Reading a nanobody interface on a small UPF0033 domain

Target, a UPF0033 domain-containing protein from Pyrodictium delaneyi: MAQQGEVVDLRGKICPEPYVRAMKLLEQAPKGSVLRIVMDSWRRVIMLVSAVKALGMKVDVAKHDEKSFLITIEKSVEEKKEKS
Starting binder, a nanobody (VHH): QVQLAETGGGLVQPGGARTLSCAASESIAGFLLLGWYRQAPGKPRELVAEINDDGSTKYGDSLKGRFTISRDNAANTVNLQMNNLAPEDTALYYCNALVFRGGTSREYWGQGTQVTVSS

Structure prediction before any mutation:
């Protein structure tokens, strides 16, 4: 089913660093929800995608406009591993 | 459609070394992320290593520098060198690729290759 996910636009902002902001949003998001983020730095997109995949969550990247990307993250209900 | 094929798994003695190889069905030169994940019975799948399109690498926290990822664009392979293997490294190892093409990304998984470290 399609889920309501707010689009959070992080283009042009550098404080706090967009990657840090995105990870905080992901941490706060309800389990099973969809988070949608717009970023305009390819390097930051790669960092976010890498982190999200490492947590076992599904992530998709799509071109948003000429200079930005839409990252869609499905926050899984079973991400609870803090294995030492 | 990208197809990924892992080779190199099998039974390994503790302290031993092994190289896993993942062959892609097309050029890997433009792949956003290439990597290896593993899953032990009863545990979630976890990152082992990844290499991005600019050559930078990232490793799972539990590996303590024992594993090295590399890519061979000419052979369309991504390789995982595993050293000083221990029983806790026993798992099904999966090759993974994230491809950004035509304005969108797509994720691909191999079928996995089993590495078993005898105790």
């Amino acid at each position: 089913m399609a889920q309501q996910g707010e689009v959070v636009d992080l283009r042009g902002k550098i404080c706090p660093e967009p990657y840090v902001r995105a990870m905080k949003l992901l941490e706060q998001a309800p389990k099973g929800s969809v988070l949608r983020i717009v970023m305009d730095s390819w390097r930051r997109v790669i960092m976010l995608v890498s982190a999200v995949k490492a947590l076992g969550m599904k992530v998709d990247v799509a071109k948003h406009d000429e200079k930005s990307f839409l990252i869609t993250i499905e926050k899984s209900v079973e991400e609870k591993k803090e294995k030492s | 459609q990208v197809q990924l094929a892992e080779t190199g798994g099998g039974l390994v003695q503790p302290g031993g070394a092994r190289t896993l190889s993942c062959a892609a069905s097309e050029s890997i030169a433009g792949f956003l992320l290439l990597g290896w994940y593993r899953q032990a019975p009863g545990k979630p799948r976890e990152l082992v290593a990844e290499i991005n399109d600019d050559g930078s690498t990232k490793y799972g926290d539990s590996l303590k520098g024992r594993f090295t990822i590399s890519r061979d664009n000419a052979a369309n392979t991504v390789n995982l060198q595993m050293n000083n293997l221990a029983p806790e490294d026993t798992a099904l190892y999966y090759c993974n690729a994230l491809v950004f093409r035509g304005g969108t990304s797509r994720e691909y998984w191999g079928q996995g290759t089993q590495v078993t470290v005898s105790s």

Residues are numbered sequentially along each chain as shown, not by an antibody scheme. Both the structures and the binding effects described here are model predictions, not experimental findings, and whether any of these designs really binds is unknown.

The site on the target combines helical residues, among them W42, I46, S50, K53 and A54, with strand residues D60, V61, K63 and F69. It is largely greasy, with charged groups mixed in. In the modelled starting complex, the binder's CDR1 residues L32 and L33 and its framework residue L47 cover the helical part. CDR2 residues E50 and K58 each hydrogen-bond to the target's S50. CDR3 does the most: F100 sits on W42, V61 and F69, G103 and S105 pair backbone to backbone with K63 and V61, N96 hydrogen-bonds to K53, and E107 forms a salt bridge with that same lysine. This starting design is the first running best.

The first step is G103W, in CDR3. Incorporating G103W is predicted to reduce affinity. The binder's G103 makes a backbone-to-backbone hydrogen bond with the target's K63, and the model finds no reliable placement for the variant. A likely reason is size: glycine has no side chain to accommodate, and tryptophan has the largest. The starting design stays the running best.

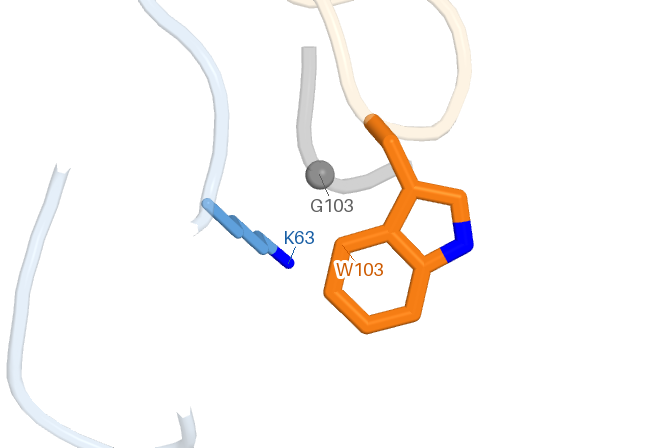
Close-up of G103W, with the old side chain in gray, the new one in orange and the target's K63 in blue. Here and below, any dashes link polar atoms that lie close in one sampled model; the text goes by what most predictions agree on, which may be fewer bonds.

Next comes S105F, two residues along CDR3. If S105F is tested, it should come out level with the running best, according to the model. S105 pairs with V61 through its backbone, while its side chain hydrogen-bonds to D60 and to the backbone of V61. In the variant those contacts are gone: the binder is placed differently, and F105 rests on the target's Y19 and M47. Greasy contact may be making up for the lost hydrogen bonds. The change is not carried forward.

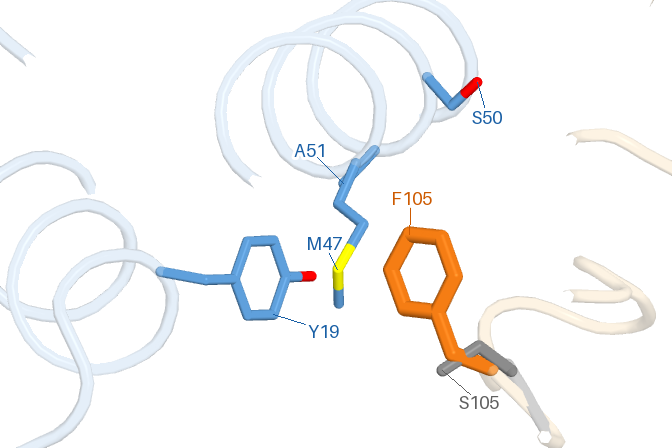
Close-up of S105F, with the old binder laid onto the new pose and the target's Y19, M47, S50 and A51 shown.

The third step is F100L, also in CDR3. Judged against the running best, F100L is predicted to confer diminished binding to the target. F100 lies against W42, V61 and F69, and no dependable pose emerges for the leucine version. Leucine is greasy too, so the inference is that the flat aromatic ring matters beside W42 and F69. F100 stays.

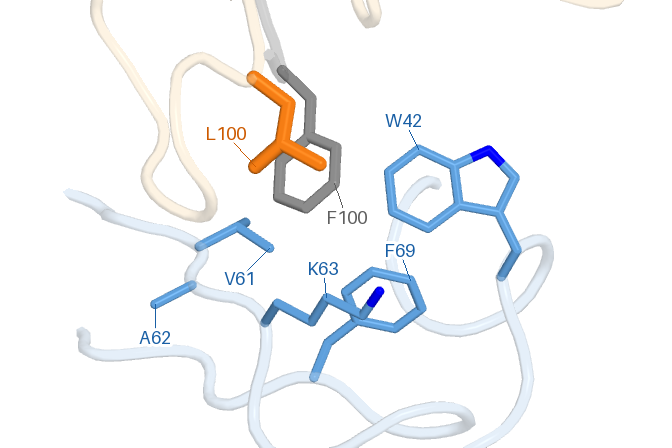
Close-up of F100L, with the target's W42, V61, A62, K63 and F69 shown.

Position 103 returns with G103R. So, the G103R variant versus the running best: the variant is expected to bind weaker. Again the contact at stake is the backbone pairing with K63, and again the model cannot place the variant with confidence. Arginine is bulky, and it also brings a positive charge towards a lysine, which probably doesn't help. Glycine is kept.

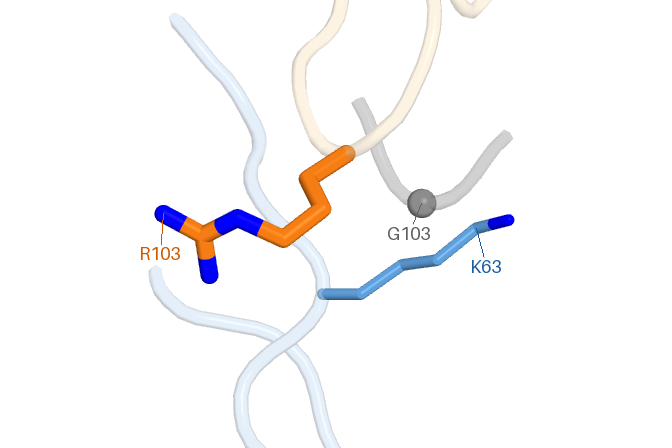
Close-up of G103R, with the target's K63 shown.

The fifth step moves to CDR2 with K58Y. The binder bearing K58Y is predicted to engage the target far less tightly than the running best does. K58 hydrogen-bonds to the target's S50, and the variant has no trustworthy pose to show what replaces that bond. Tyrosine lacks lysine's positive charge, which may matter with the acidic E50 of the binder also reaching S50. K58 remains.

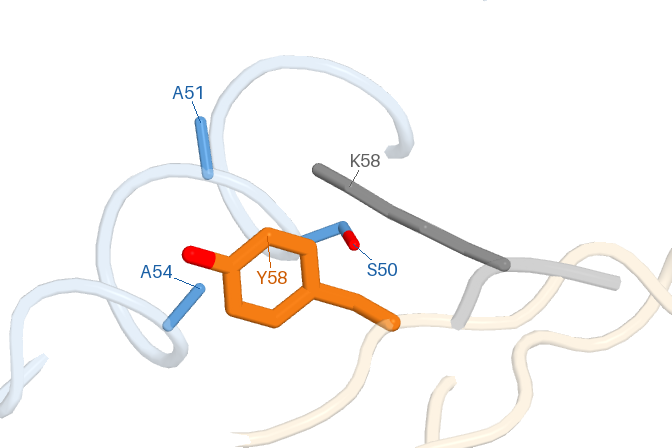
Close-up of K58Y, with the target's S50, A51 and A54 shown.

The same position is then tried as K58R. Incorporating K58R is predicted to boost affinity. R58 keeps the hydrogen bond to S50 and also lies against S50 and A51. Elsewhere, the binder's L33 gains contact with V49, E50 with S50, and N52 with I46. Arginine keeps the positive charge and is larger, which plausibly accounts for the extra contact. K58R is carried forward, and this design is the new running best.

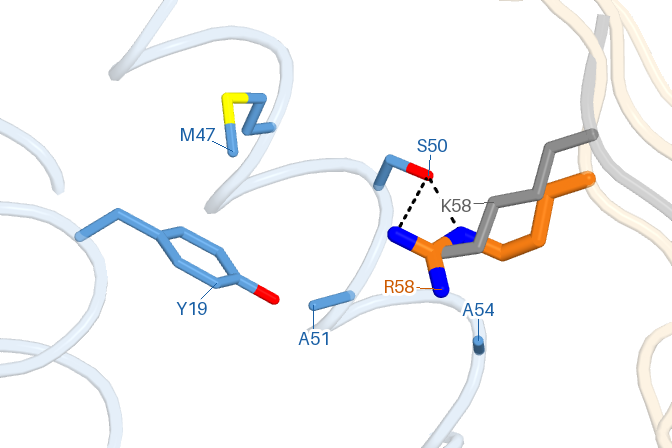
Close-up of K58R, with the target's Y19, M47, S50, A51 and A54 shown.

The seventh step is S105I. If S105I is tested, it should come out far behind the running best, the model suggests. S105 still holds D60 and V61 as it did at the start, and the isoleucine variant gets no reliable pose. Isoleucine's side chain cannot hydrogen-bond, so the side-chain links to D60 and to the backbone of V61 would be lost. Serine stays.

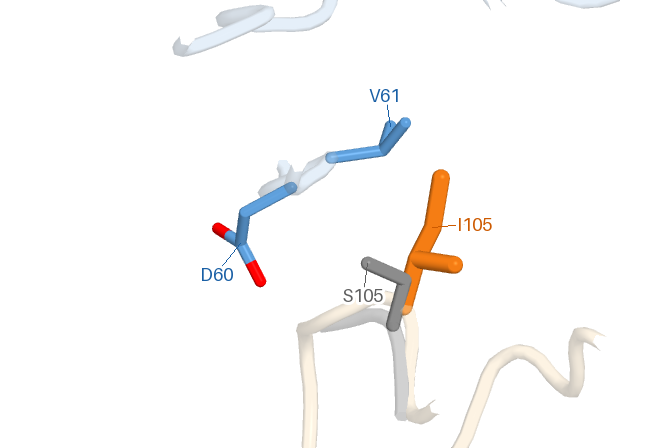
Close-up of S105I, with the variant laid onto the earlier design's pose and the target's D60 and V61 shown.

Now CDR2 again, with E50M. Judged against the running best, E50M is predicted to confer improved binding to the target. The binder's E50 hydrogen-bonds to the target's S50 and touches it. M50 gives up that bond but covers S50, K53 and A54. The binder's D53 also gains a hydrogen bond to W42, while L33 loses V49. The likely reason is that a long, greasy side chain suits this surface better than a charged one. E50M is carried forward alongside K58R.

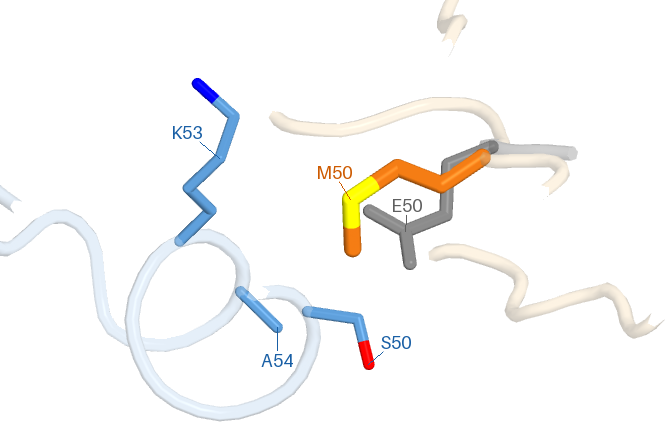
Close-up of E50M, with the target's S50, K53 and A54 shown.

The ninth step is E107A, at the far end of CDR3. So, the E107A variant versus the running best: the variant is predicted to bind much weaker. E107 forms a salt bridge with the target's K53. Alanine has no charge to offer that lysine, which probably explains much of the loss, though the variant's own pose is too uncertain to read. E107 is retained.

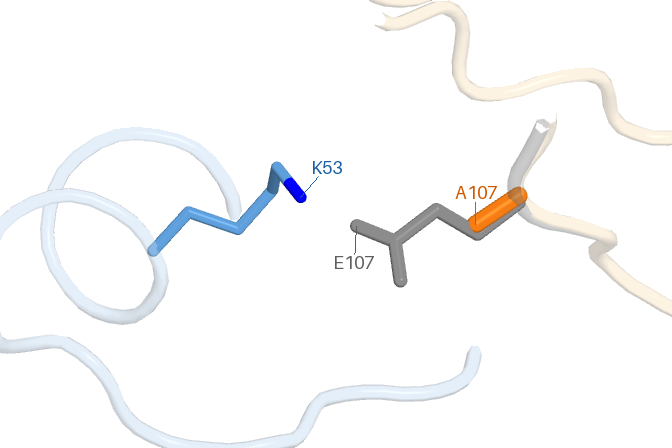
Close-up of E107A, with the variant laid onto the earlier design's pose and the target's K53 shown.

F100W follows. The binder bearing F100W is predicted to engage the target as tightly as the running best does. In the running best F100 covers W42, V61, A62, K63 and F69, and W100 covers the same five. The binder's T104 gains a hydrogen bond to the backbone of V61, while D53 loses the one to W42. One aromatic ring seems able to stand in for another here. With no predicted gain, F100 stays.

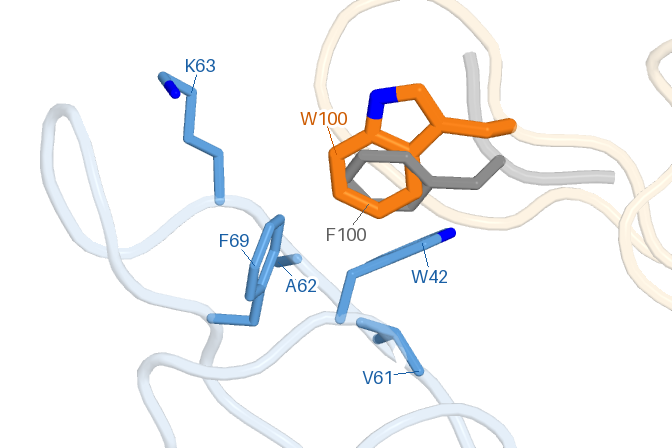
Close-up of F100W, with the target's W42, V61, A62, K63 and F69 shown.

At the same position, F100S is next. Incorporating F100S is predicted to reduce affinity greatly. The five residues covered by F100 are the ones at risk, and the model offers no confident placement for the variant. Serine is small and polar, so it probably cannot fill this greasy spot. Phenylalanine is kept.

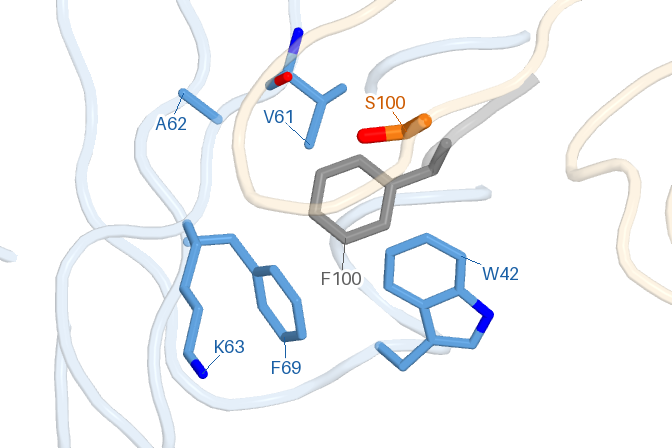
Close-up of F100S, with the variant laid onto the earlier design's pose and the target's W42, V61, A62, K63 and F69 shown.

S105F is now retried, this time with R58 and M50 in place. If S105F is tested on this background, it should come out far behind the running best, by the model's reckoning. S105 has its usual hydrogen bonds to lose at D60 and V61, and this time no clear alternative pose appears. The contacts don't show why the two backgrounds differ. S105 stays.

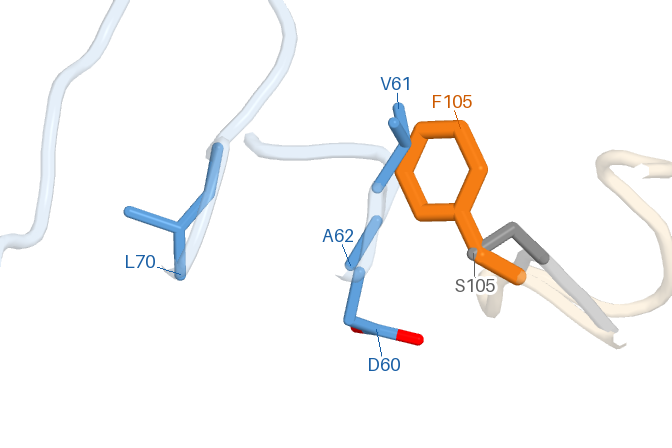
Close-up of S105F on the later background, with the variant laid onto the earlier design's pose and the target's D60, V61, A62 and L70 shown.

The thirteenth step is L33W, in CDR1. Judged against the running best, L33W is predicted to confer diminished binding to the target. W33 touches the same S50 and K53 that L33 does. Around it, L32 gains V61 and Y37 gains a hydrogen bond to the backbone of K53, but M50 loses A54 and the binder's D53 loses its bond to W42. The larger ring may be disturbing its neighbors. L33 is kept.

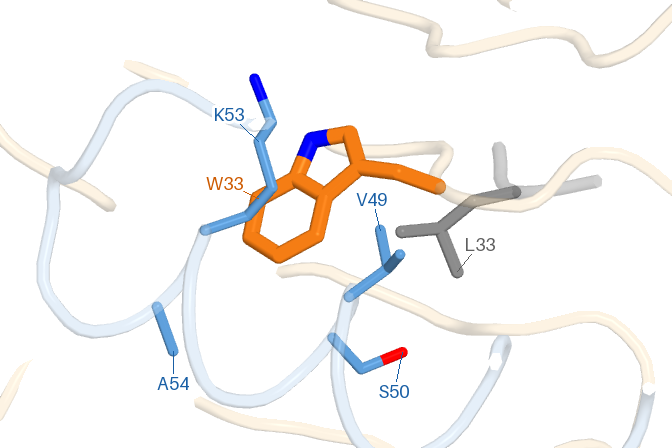
Close-up of L33W, with the target's V49, S50, K53 and A54 shown.

Position 58 comes up once more, as R58Y. So, the R58Y variant versus the running best: the model expects them to bind the same. In the running best R58 now lies against A51, and Y58 lies against S50 instead. A positive charge may matter less here now that the binder's E50 is gone. R58 stays.

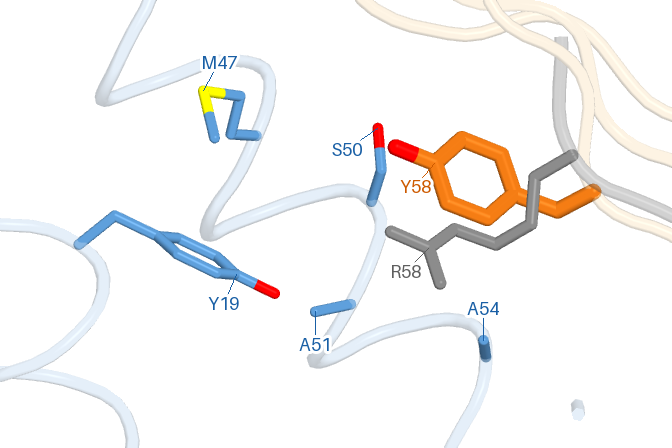
Close-up of R58Y, with the target's Y19, M47, S50, A51 and A54 shown.

The next step is L32N, in CDR1. The binder bearing L32N is predicted to engage the target more tightly than the running best does. L32 touches W42 and I46, while N32 keeps only W42, and N52 loses its contact with I46 as well. Fewer contacts and a better prediction do not fit together easily, so the contacts leave this gain unexplained. L32N is carried forward with K58R and E50M.

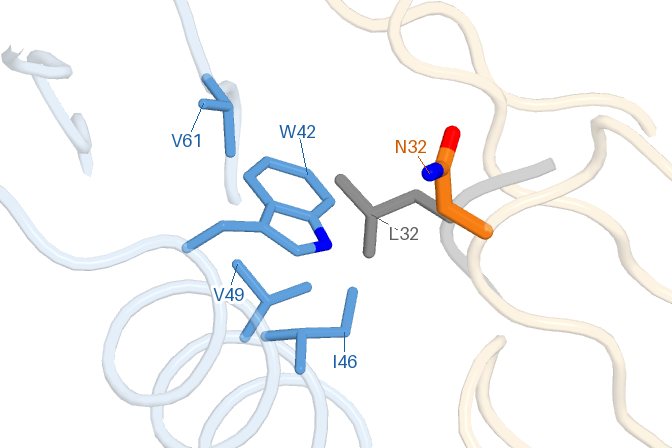
Close-up of L32N, with the target's W42, I46, V49 and V61 shown.

The sixteenth step is N52T, in CDR2. Incorporating N52T is predicted not to alter affinity. N52 hardly reaches I46, whereas T52 sits against it. The added contact is evidently too small to register in the prediction. N52 is kept.

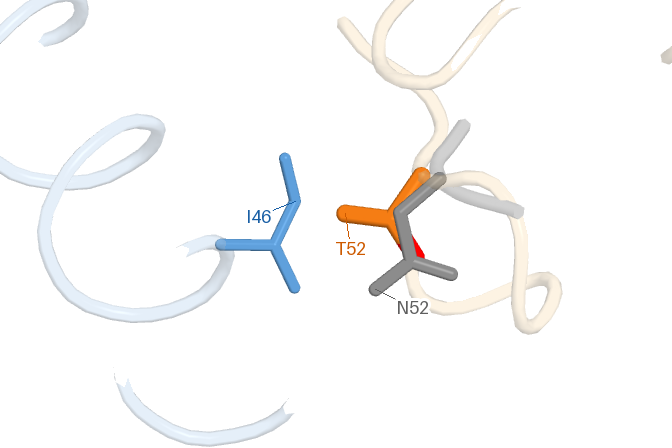
Close-up of N52T, with the target's I46 shown.

That was the last step, so the overall best is the starting design with K58R, E50M and L32N, predicted to bind far more tightly than the start. Its modelled interface earns moderate confidence.

Final binder: QVQLAETGGGLVQPGGARTLSCAASESIAGFNLLGWYRQAPGKPRELVAMINDDGSTRYGDSLKGRFTISRDNAANTVNLQMNNLAPEDTALYYCNALVFRGGTSREYWGQGTQVTVSS

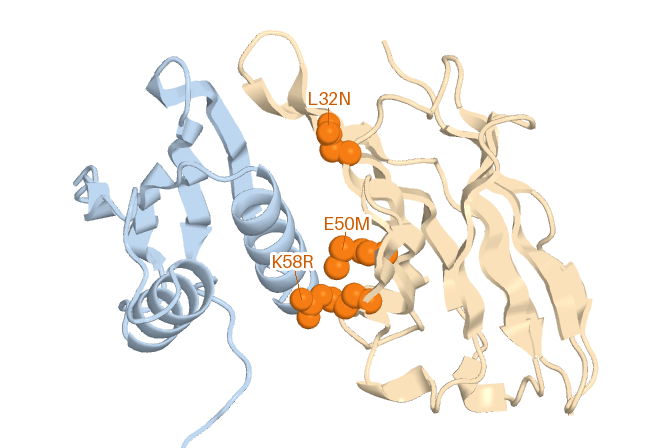
The whole final complex, with the target in pale blue, the binder in pale orange, and the side chains that differ from the start as orange spheres.

What the predictions favor for this target is a CDR3 that holds the strand and a fairly greasy CDR2 on the helical face. Position 100 wants an aromatic ring over W42, V61 and F69: tryptophan matches phenylalanine, leucine falls behind, and serine falls much further. Position 103 favors glycine beside K63, since both bulky replacements lose ground. Position 105 favors serine, small and able to hydrogen-bond to D60 and V61. Isoleucine does badly there, and phenylalanine holds level only in the starting background, in a different pose. Position 107 appears to need an acid for K53, though alanine is the only alternative tried.

In CDR2, position 50 favors methionine over glutamate, against S50, K53 and A54. Position 58 favors arginine over lysine, while tyrosine is poor beside E50 and acceptable beside M50, so that choice depends on its surroundings. Position 52 tolerates either asparagine or threonine. In CDR1, position 33 favors leucine over tryptophan, and position 32 favors asparagine over leucine for reasons the contacts don't reveal. The things to avoid are bulk at 103, loss of the ring at 100, greasy replacements at 105, and loss of the charge at 107.